# Reading a minibinder's interface with mL53

The binder covers a surface of large ribosomal subunit protein mL53 where an exposed strand edge lies beside nonpolar side chains and a helical face rich in charges. This 90-residue minibinder meets it with its first helix and second strand.

Target sequence: MAAVGASELLLKSVKSIAVRFCPFEPNVRHVREFVEKINSKKIRSTNANCDIAVDIRHDRSEPCVDVLFADGERLVIKGSNVTSKEMLLALNVKCASKDQQAKDSGRK

Starting binder: SKEYYQAAAKFMVEEAKDIAKNQGDSQEELYKILKKFLEKIEKEEEMSEAELDVLGTKIKVPIIPEEFKFFKKAFREEFEKFVEEWKKNQ

A model of the two together, with the target as the first chain:
Amino acid sequence: MAAVGASELLLKSVKSIAVRFCPFEPNVRHVREFVEKINSKKIRSTNANCDIAVDIRHDRSEPCVDVLFADGERLVIKGSNVTSKEMLLALNVKCASKDQQAKDSGRK
Amino acid sequence: SKEYYQAAAKFMVEEAKDIAKNQGDSQEELYKILKKFLEKIEKEEEMSEAELDVLGTKIKVPIIPEEFKFFKKAFREEFEKFVEEWKKNQ
Repeated sequence: MAAVGASELLLKSVKSIAVRFCPFEPNVRHVREFVEKINSKKIRSTNANCDIAVDIRHDRSEPCVDVLFADGERLVIKGSNVTSKEMLLALNVKCASKDQQAKDSGRK
Repeated sequence: SKEYYQAAAKFMVEEAKDIAKNQGDSQEELYKILKKFLEKIEKEEEMSEAELDVLGTKIKVPIIPEEFKFFKKAFREEFEKFVEEWKKNQ
């Protein structure tokens, strides 16, 4: 599957996205950029029921993107050394796979 | 620590500004969201979590209840900076 950018991301299979970071950690820029990108009007419109939350942490924990899919699968991206582009790619790969699974099991 | 709540409030307002910009909303709409949130938290004496809803995205800050006063002061200061910046750009 060829990688696609944020403009082709469809959140149809996503139930929720939680982004967690501690403001004192050095690698928070990428998760913050990820939040900015997924909150575009175009991407949000692909699923109005997708819950997006940003949890600002006190505990110096590694930045994290935690995606819950409608089928119950979970994608967790530990963000210390991952760019926002890589985060979007990982999410898009999963979304595309689940969209293809829906086509394969029926026309729903 | 007091420094944590200052950083958290700053990032909360910065994230809210980014979300509103990316959804194409005006600074006036963001002002209303932030003002309503400030009024809510100023009525409370203790809170274990602050939650700001910006156009469907929730920004959450965990708070030690005894330290809530530091968060309130920090958020009020960040709100006042936002208003001052907005007035300069009018």

All structures and binding changes here are computed predictions, not measurements. Each round mutates the parent, the best design so far. Residues belong to the binder unless marked as the target's.

## The helix face and strand edge

Q: Which way does Phe11Gln + Asp18Ala shift affinity?

A: Upward, by prediction, and this becomes the parent. On the helix, Gln11 keeps phenylalanine's contacts with target Pro23 and Arg32 and adds target Phe21 and Ile56. Ala18 removes a negative charge beside target Glu36, plausibly easing repulsion. Either could offset Glu14's lost salt bridge to target Arg32.

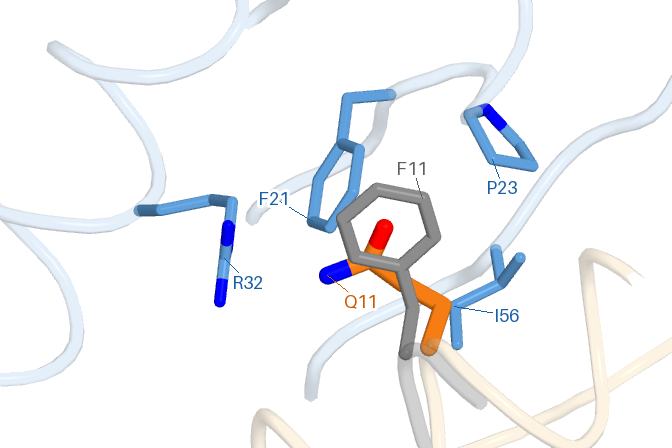
Phe11Gln, old side chain gray and new orange, with target Phe21, Pro23, Arg32 and Ile56 in blue. Only one of the repeated predictions is pictured each time, with dashes for its possible hydrogen bonds; the discussion ignores those that don't recur across predictions.

Q: Should Ala8Trp + Lys60Leu leave binding intact or change it?

A: Predicted binding changes greatly for the worse. Helix residue Ala8 only grazes target Ile56, while Lys60 pairs its backbone with target Val54 and Ile56. The variant cannot be placed reliably, so crowding by tryptophan is only a guess.

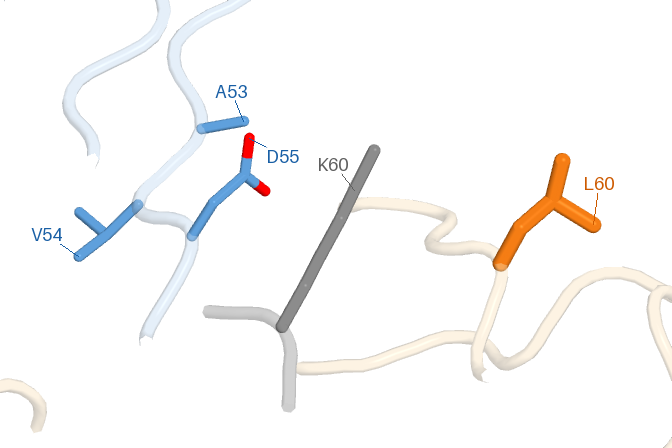
Lys60Leu laid onto the parent's pose, with target Ala53, Val54 and Asp55.

Q: Is Asn22Ala + Ile59Val harmful or helpful?

A: Helpful, in the model, and both carry forward. Ala22 gives up a hydrogen bond to the backbone of target Glu36, but rests against target Glu36 and Asn39 and bonds backbone to backbone with target Lys41. A smaller residue may let the helix settle closer. Val59 keeps isoleucine's strand contacts.

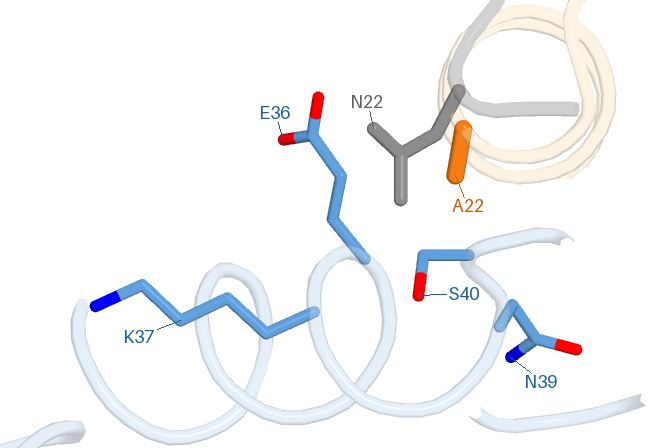
Asn22Ala with target Glu36, Lys37, Asn39 and Ser40.

Q: Does Tyr4Phe + Gly56Asp + Val59Ile make the binder stick better?

A: No, predicted binding is far worse. Tyr4, which lies against target Phe24 and His58, loses its hydroxyl. Loop residue Gly56, whose backbone bonds to target Arg44, gains a charge, and strand residue 59 grows. With no dependable pose, the cause stays open.

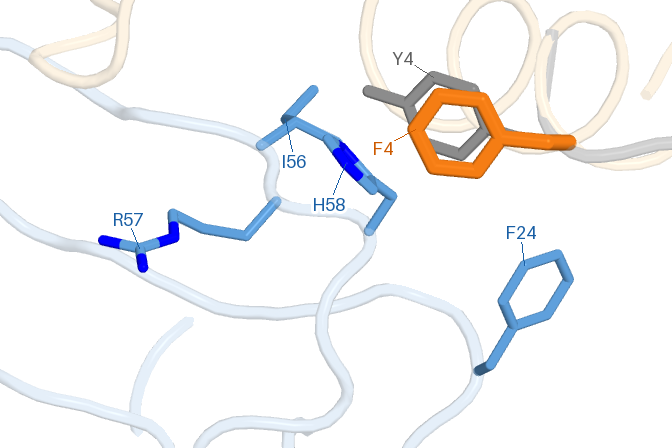
Tyr4Phe laid onto the parent's pose, with target Phe24, Ile56, Arg57 and His58.

Q: In which direction does Glu14Tyr + Ala22Glu move affinity?

A: Downward; affinity is expected to drop. Tyr14 makes fuller contact with target Arg32, but Glu22 puts a negative charge near target Glu36. Its backbone bond survives, so repulsion is a reasonable suspect.

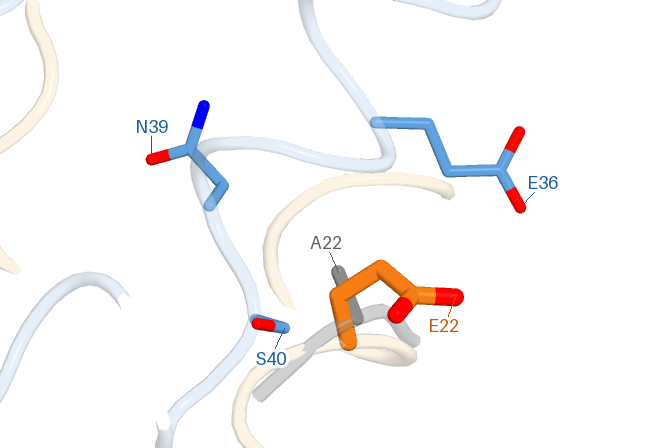
Ala22Glu with target Glu36, Asn39 and Ser40.

Q: Will Tyr4Phe + Ala18Thr + Gly56Ser preserve binding or alter it?

A: Modelled binding becomes far worse, with no trustworthy pose. Threonine adds a branched side chain where Ala18 meets target Glu36, and serine may restrict the loop beside target Arg44. Tyr4Phe again accompanies a large drop, but is not isolated.

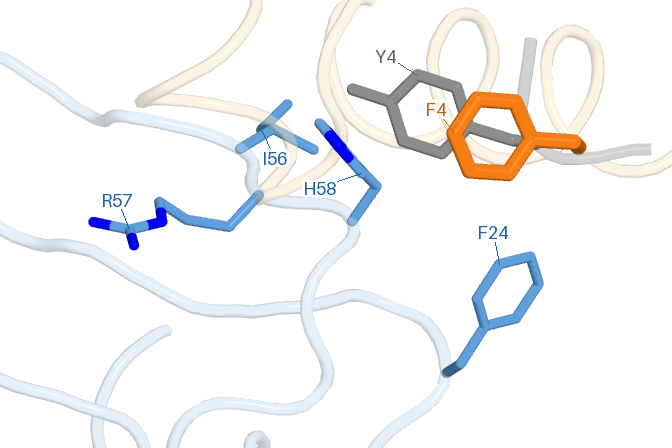
Tyr4Phe overlaid on the parent's pose, with target Phe24, Ile56, Arg57 and His58.

Q: Does Glu15Ile + Val59Ile + Lys60Thr harm or help the complex?

A: It is predicted to help, and becomes the parent. Ile15 loses glutamate's salt bridge to target Arg32 but still lies against it and target Phe21, a suitable neighbor for a nonpolar group. Thr60, a good strand former, keeps the backbone pairing and adds a hydrogen bond to target Asp55. Ile59 touches the same residues as valine. No single mutation can take the credit.

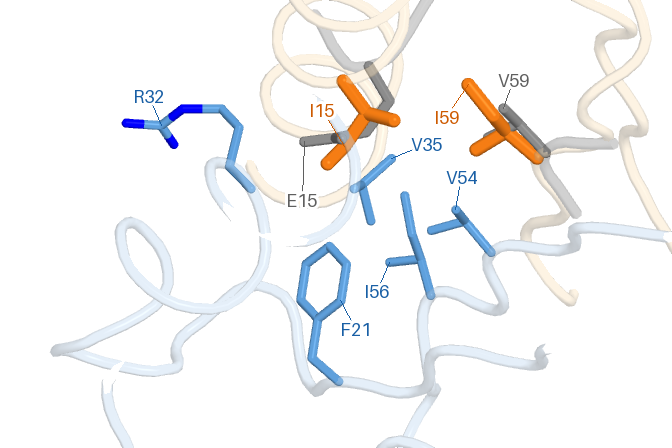
Glu15Ile + Val59Ile with target Phe21, Arg32, Val35, Val54 and Ile56.

## The strand and its flanking loops

Q: Does Gly56Gln + Ile64Ala tighten binding?

A: No, predicted binding stays about level, and the parent is kept. Gln56 retains the backbone bond to target Arg44, so glycine appears dispensable. Ala64 loses only a glancing loop contact with target His58.

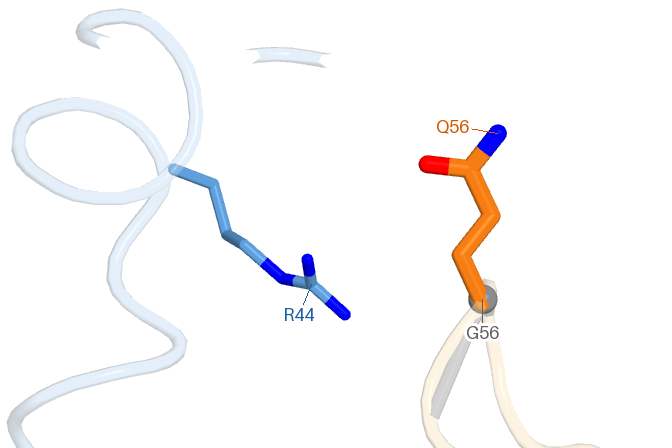
Gly56Gln with target Arg44.

Q: Where does Glu14Asp + Leu55Tyr take affinity?

A: Neither up nor down appreciably, by prediction. Before and after, helix position 14 only brushes target Arg32, as loop position 55 does target Arg44. Both seem peripheral, and the parent stays.

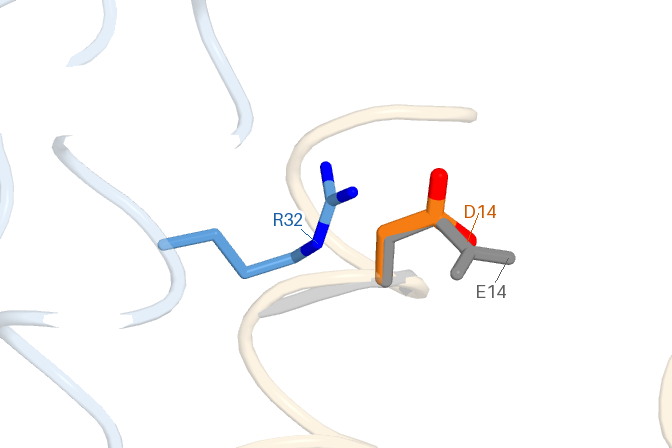
Glu14Asp with target Arg32.

Q: Should Met12Trp + Gly56Phe + Lys58Met change binding or leave it intact?

A: Computed binding falls sharply, and placement is uncertain. Large rings replace Met12, at the fringe of target Ile56, and Gly56, beside target Arg44. Lys58, whose backbone pairs with target Ile52 and Val54, loses its charge. Any of these could matter.

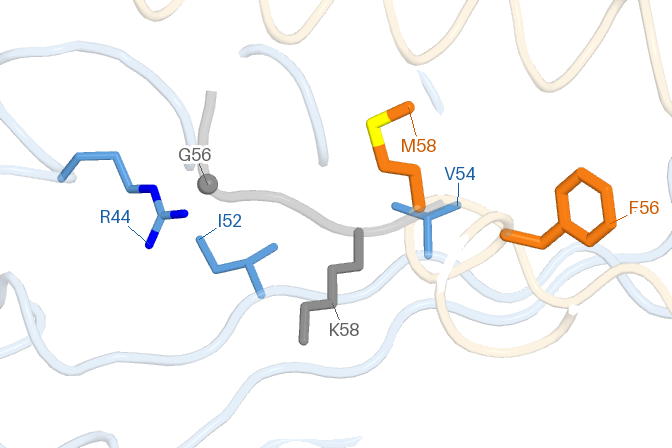
Lys58Met + Gly56Phe laid onto the parent's pose, with target Arg44, Ile52 and Val54.

Q: Is Lys58Leu + Pro62Lys helpful or harmful?

A: Very harmful, in the model, with no convincing pose. The mutations flank the paired strand segment, replacing Lys58 and the proline that rests on target His58. Disturbed strand geometry is one possibility.

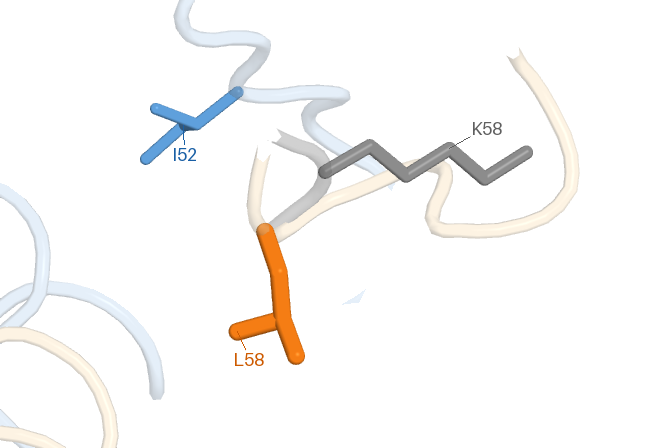
Lys58Leu with target Ile52.

## The helix beside the target's proline loop

Q: Does Ala8Trp + Gln11Tyr improve the binder's grip?

A: No, predicted binding is much worse. Trp8 reaches target Pro23, Ile56, Arg57 and His58, but Tyr4 and Ala7 lose contacts in that same patch, and Tyr11 loses target Phe21. The large rings may displace their neighbors, so new contacts need not mean a better fit.

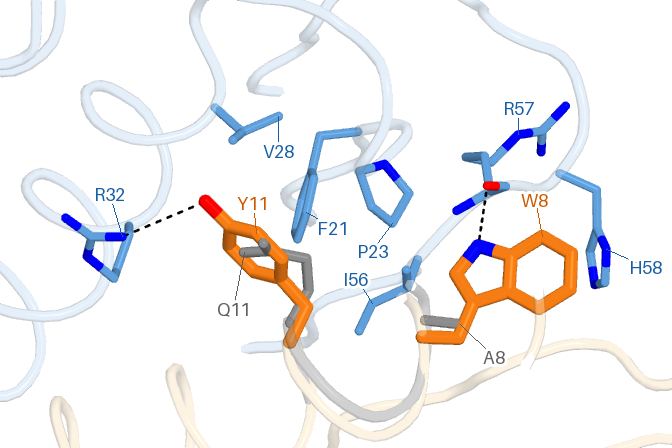
Gln11Tyr + Ala8Trp with target Phe21, Pro23, Val28, Arg32, Ile56, Arg57 and His58.

Q: Which way does Gln11Val + Ile19Asn push affinity?

A: Steeply downward, by prediction. Val11 touches target Ile56 but loses target Pro23 and Val28, while polar Asn19 loses isoleucine's contact with target Val35. The helix probably covers the nonpolar surface less well.

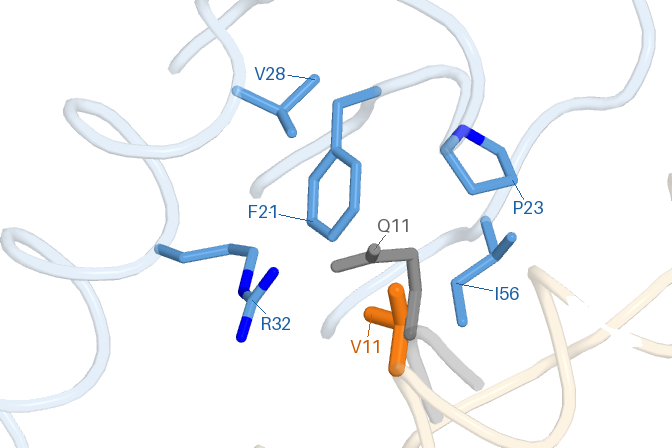
Gln11Val with target Phe21, Pro23, Val28, Arg32 and Ile56.

Q: Will Ala7Gly + Gln11His alter binding or preserve it?

A: Modelled binding is roughly intact, and the parent stays. His11 keeps glutamine's contacts and bonds to the backbone of target Pro23. That may balance Gly7's reduced contact with target Pro23 and Phe24.

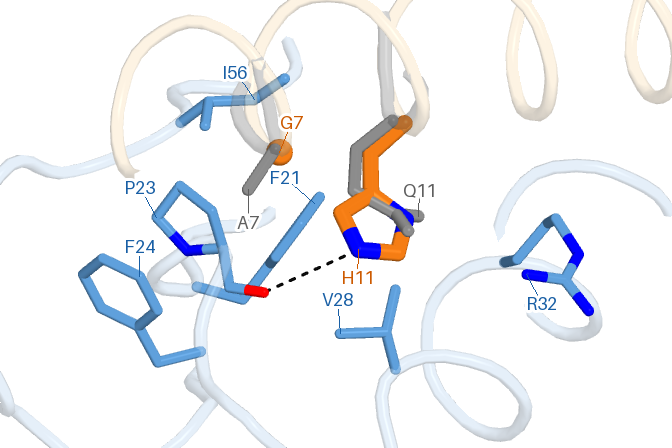
Gln11His + Ala7Gly with target Phe21, Pro23, Phe24, Val28, Arg32 and Ile56.

## The rim and center of the interface

Q: Does Glu3Asp + Lys21Arg help or harm?

A: Neither; it is predicted to be about neutral and is not kept. Both helix mutations conserve charge. Arg21 retains the salt bridge to target Glu36, and position 3 still only skims target Phe24.

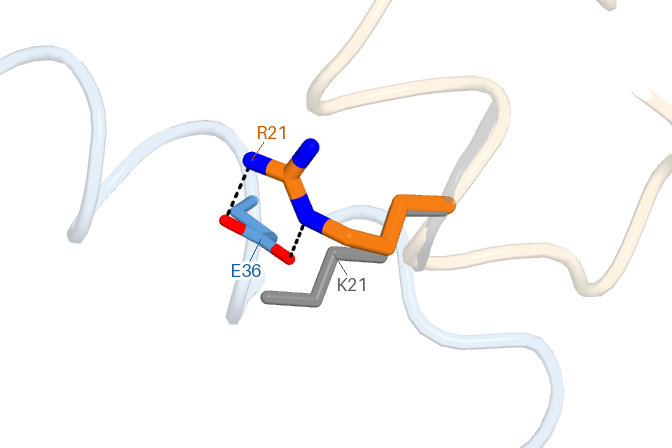
Lys21Arg with target Glu36.

Q: Does Tyr5Ala + Ile15Val + Val61Arg strengthen binding?

A: No, computed binding worsens. Ala5 loses a faint contact with target His58, and Val15 keeps isoleucine's partners while adding target Val54. On the strand, Arg61 still meets target Ile56, though a charged residue may suit that nonpolar spot poorly.

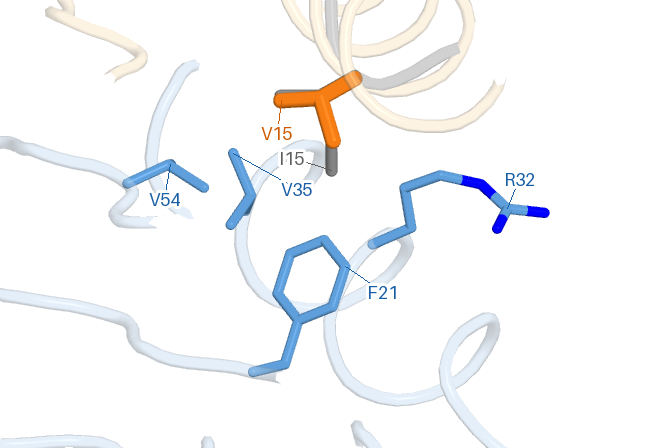
Ile15Val with target Phe21, Arg32, Val35 and Val54.

Q: How does Ala7Phe + Gln11Phe shift affinity?

A: Downward, in the model. Both rings keep their predecessors' partners, but Ile15 no longer lies against target Arg32, nor Lys21 against target Glu36. Added bulk may nudge the helix, though the contacts give no clear cause.

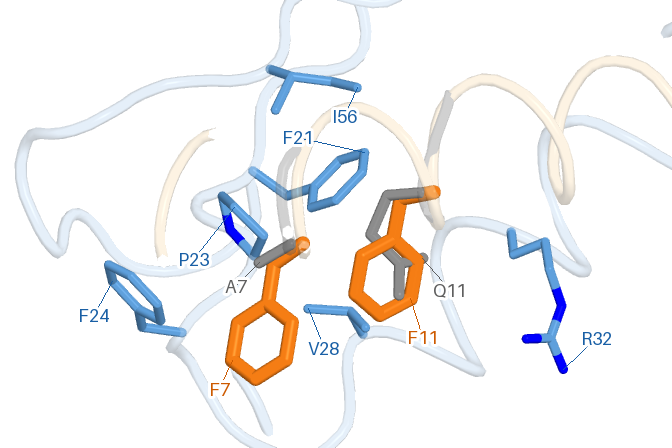
Gln11Phe + Ala7Phe with target Phe21, Pro23, Phe24, Val28, Arg32 and Ile56.

Q: Should Lys58Tyr + Pro62Tyr leave binding intact or change it?

A: Predicted binding is far worse, without a reliable pose. The parent's Lys58 pairs with the target strand and Pro62 meets target His58. Replacing both is again costly, suggesting that at least one side chain matters.

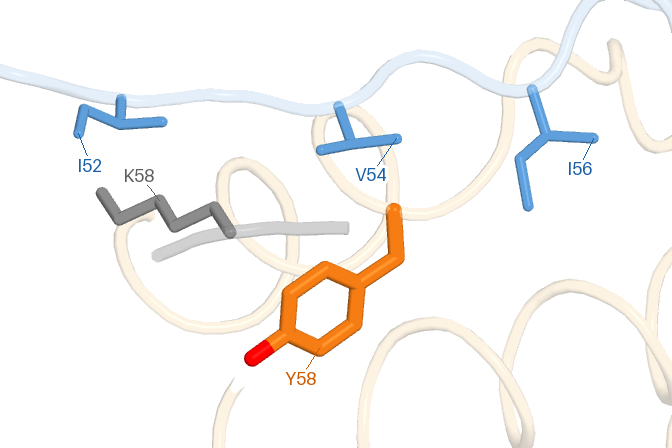
Lys58Tyr laid onto the parent's pose, with target Ile52, Val54 and Ile56.

## The whole interface

The best design carries Phe11Gln + Glu15Ile + Asp18Ala + Asn22Ala + Lys60Thr, with position 59 back at isoleucine. Its predicted binding is far better than the start's, and its interface is modelled with confidence.

Final binder: SKEYYQAAAKQMVEIAKAIAKAQGDSQEELYKILKKFLEKIEKEEEMSEAELDVLGTKITVPIIPEEFKFFKKAFREEFEKFVEEWKKNQ

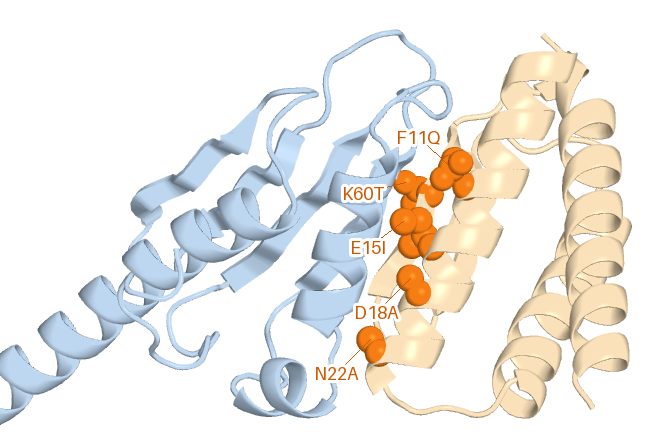
The final complex, target pale blue and binder pale orange, with side chains that differ from the start as orange spheres.

The predictions favor a strand whose positions 58 and 60 pair with the backbone of target Ile52, Val54 and Ile56. Nonpolar Ile59 and Val61 cover that edge, Thr57 bonds to target Asn39 and Arg44, and Thr60 bonds to target Asp55.

On the helix, they favor Tyr4 against the target's loops, small residues at 7 and 8, glutamine or histidine at 11, and isoleucine at 15 and 19. Around target Glu36, they favor alanine at 18 and 22 and a positive charge at 21.

Because mutations come in groups, the cautions are inferences. The predictions disfavor acids at 18 or 22, bulky rings at 7, 8 or 11, polar or charged replacements at 19 and 61, and replacing Lys58 and Pro62 together.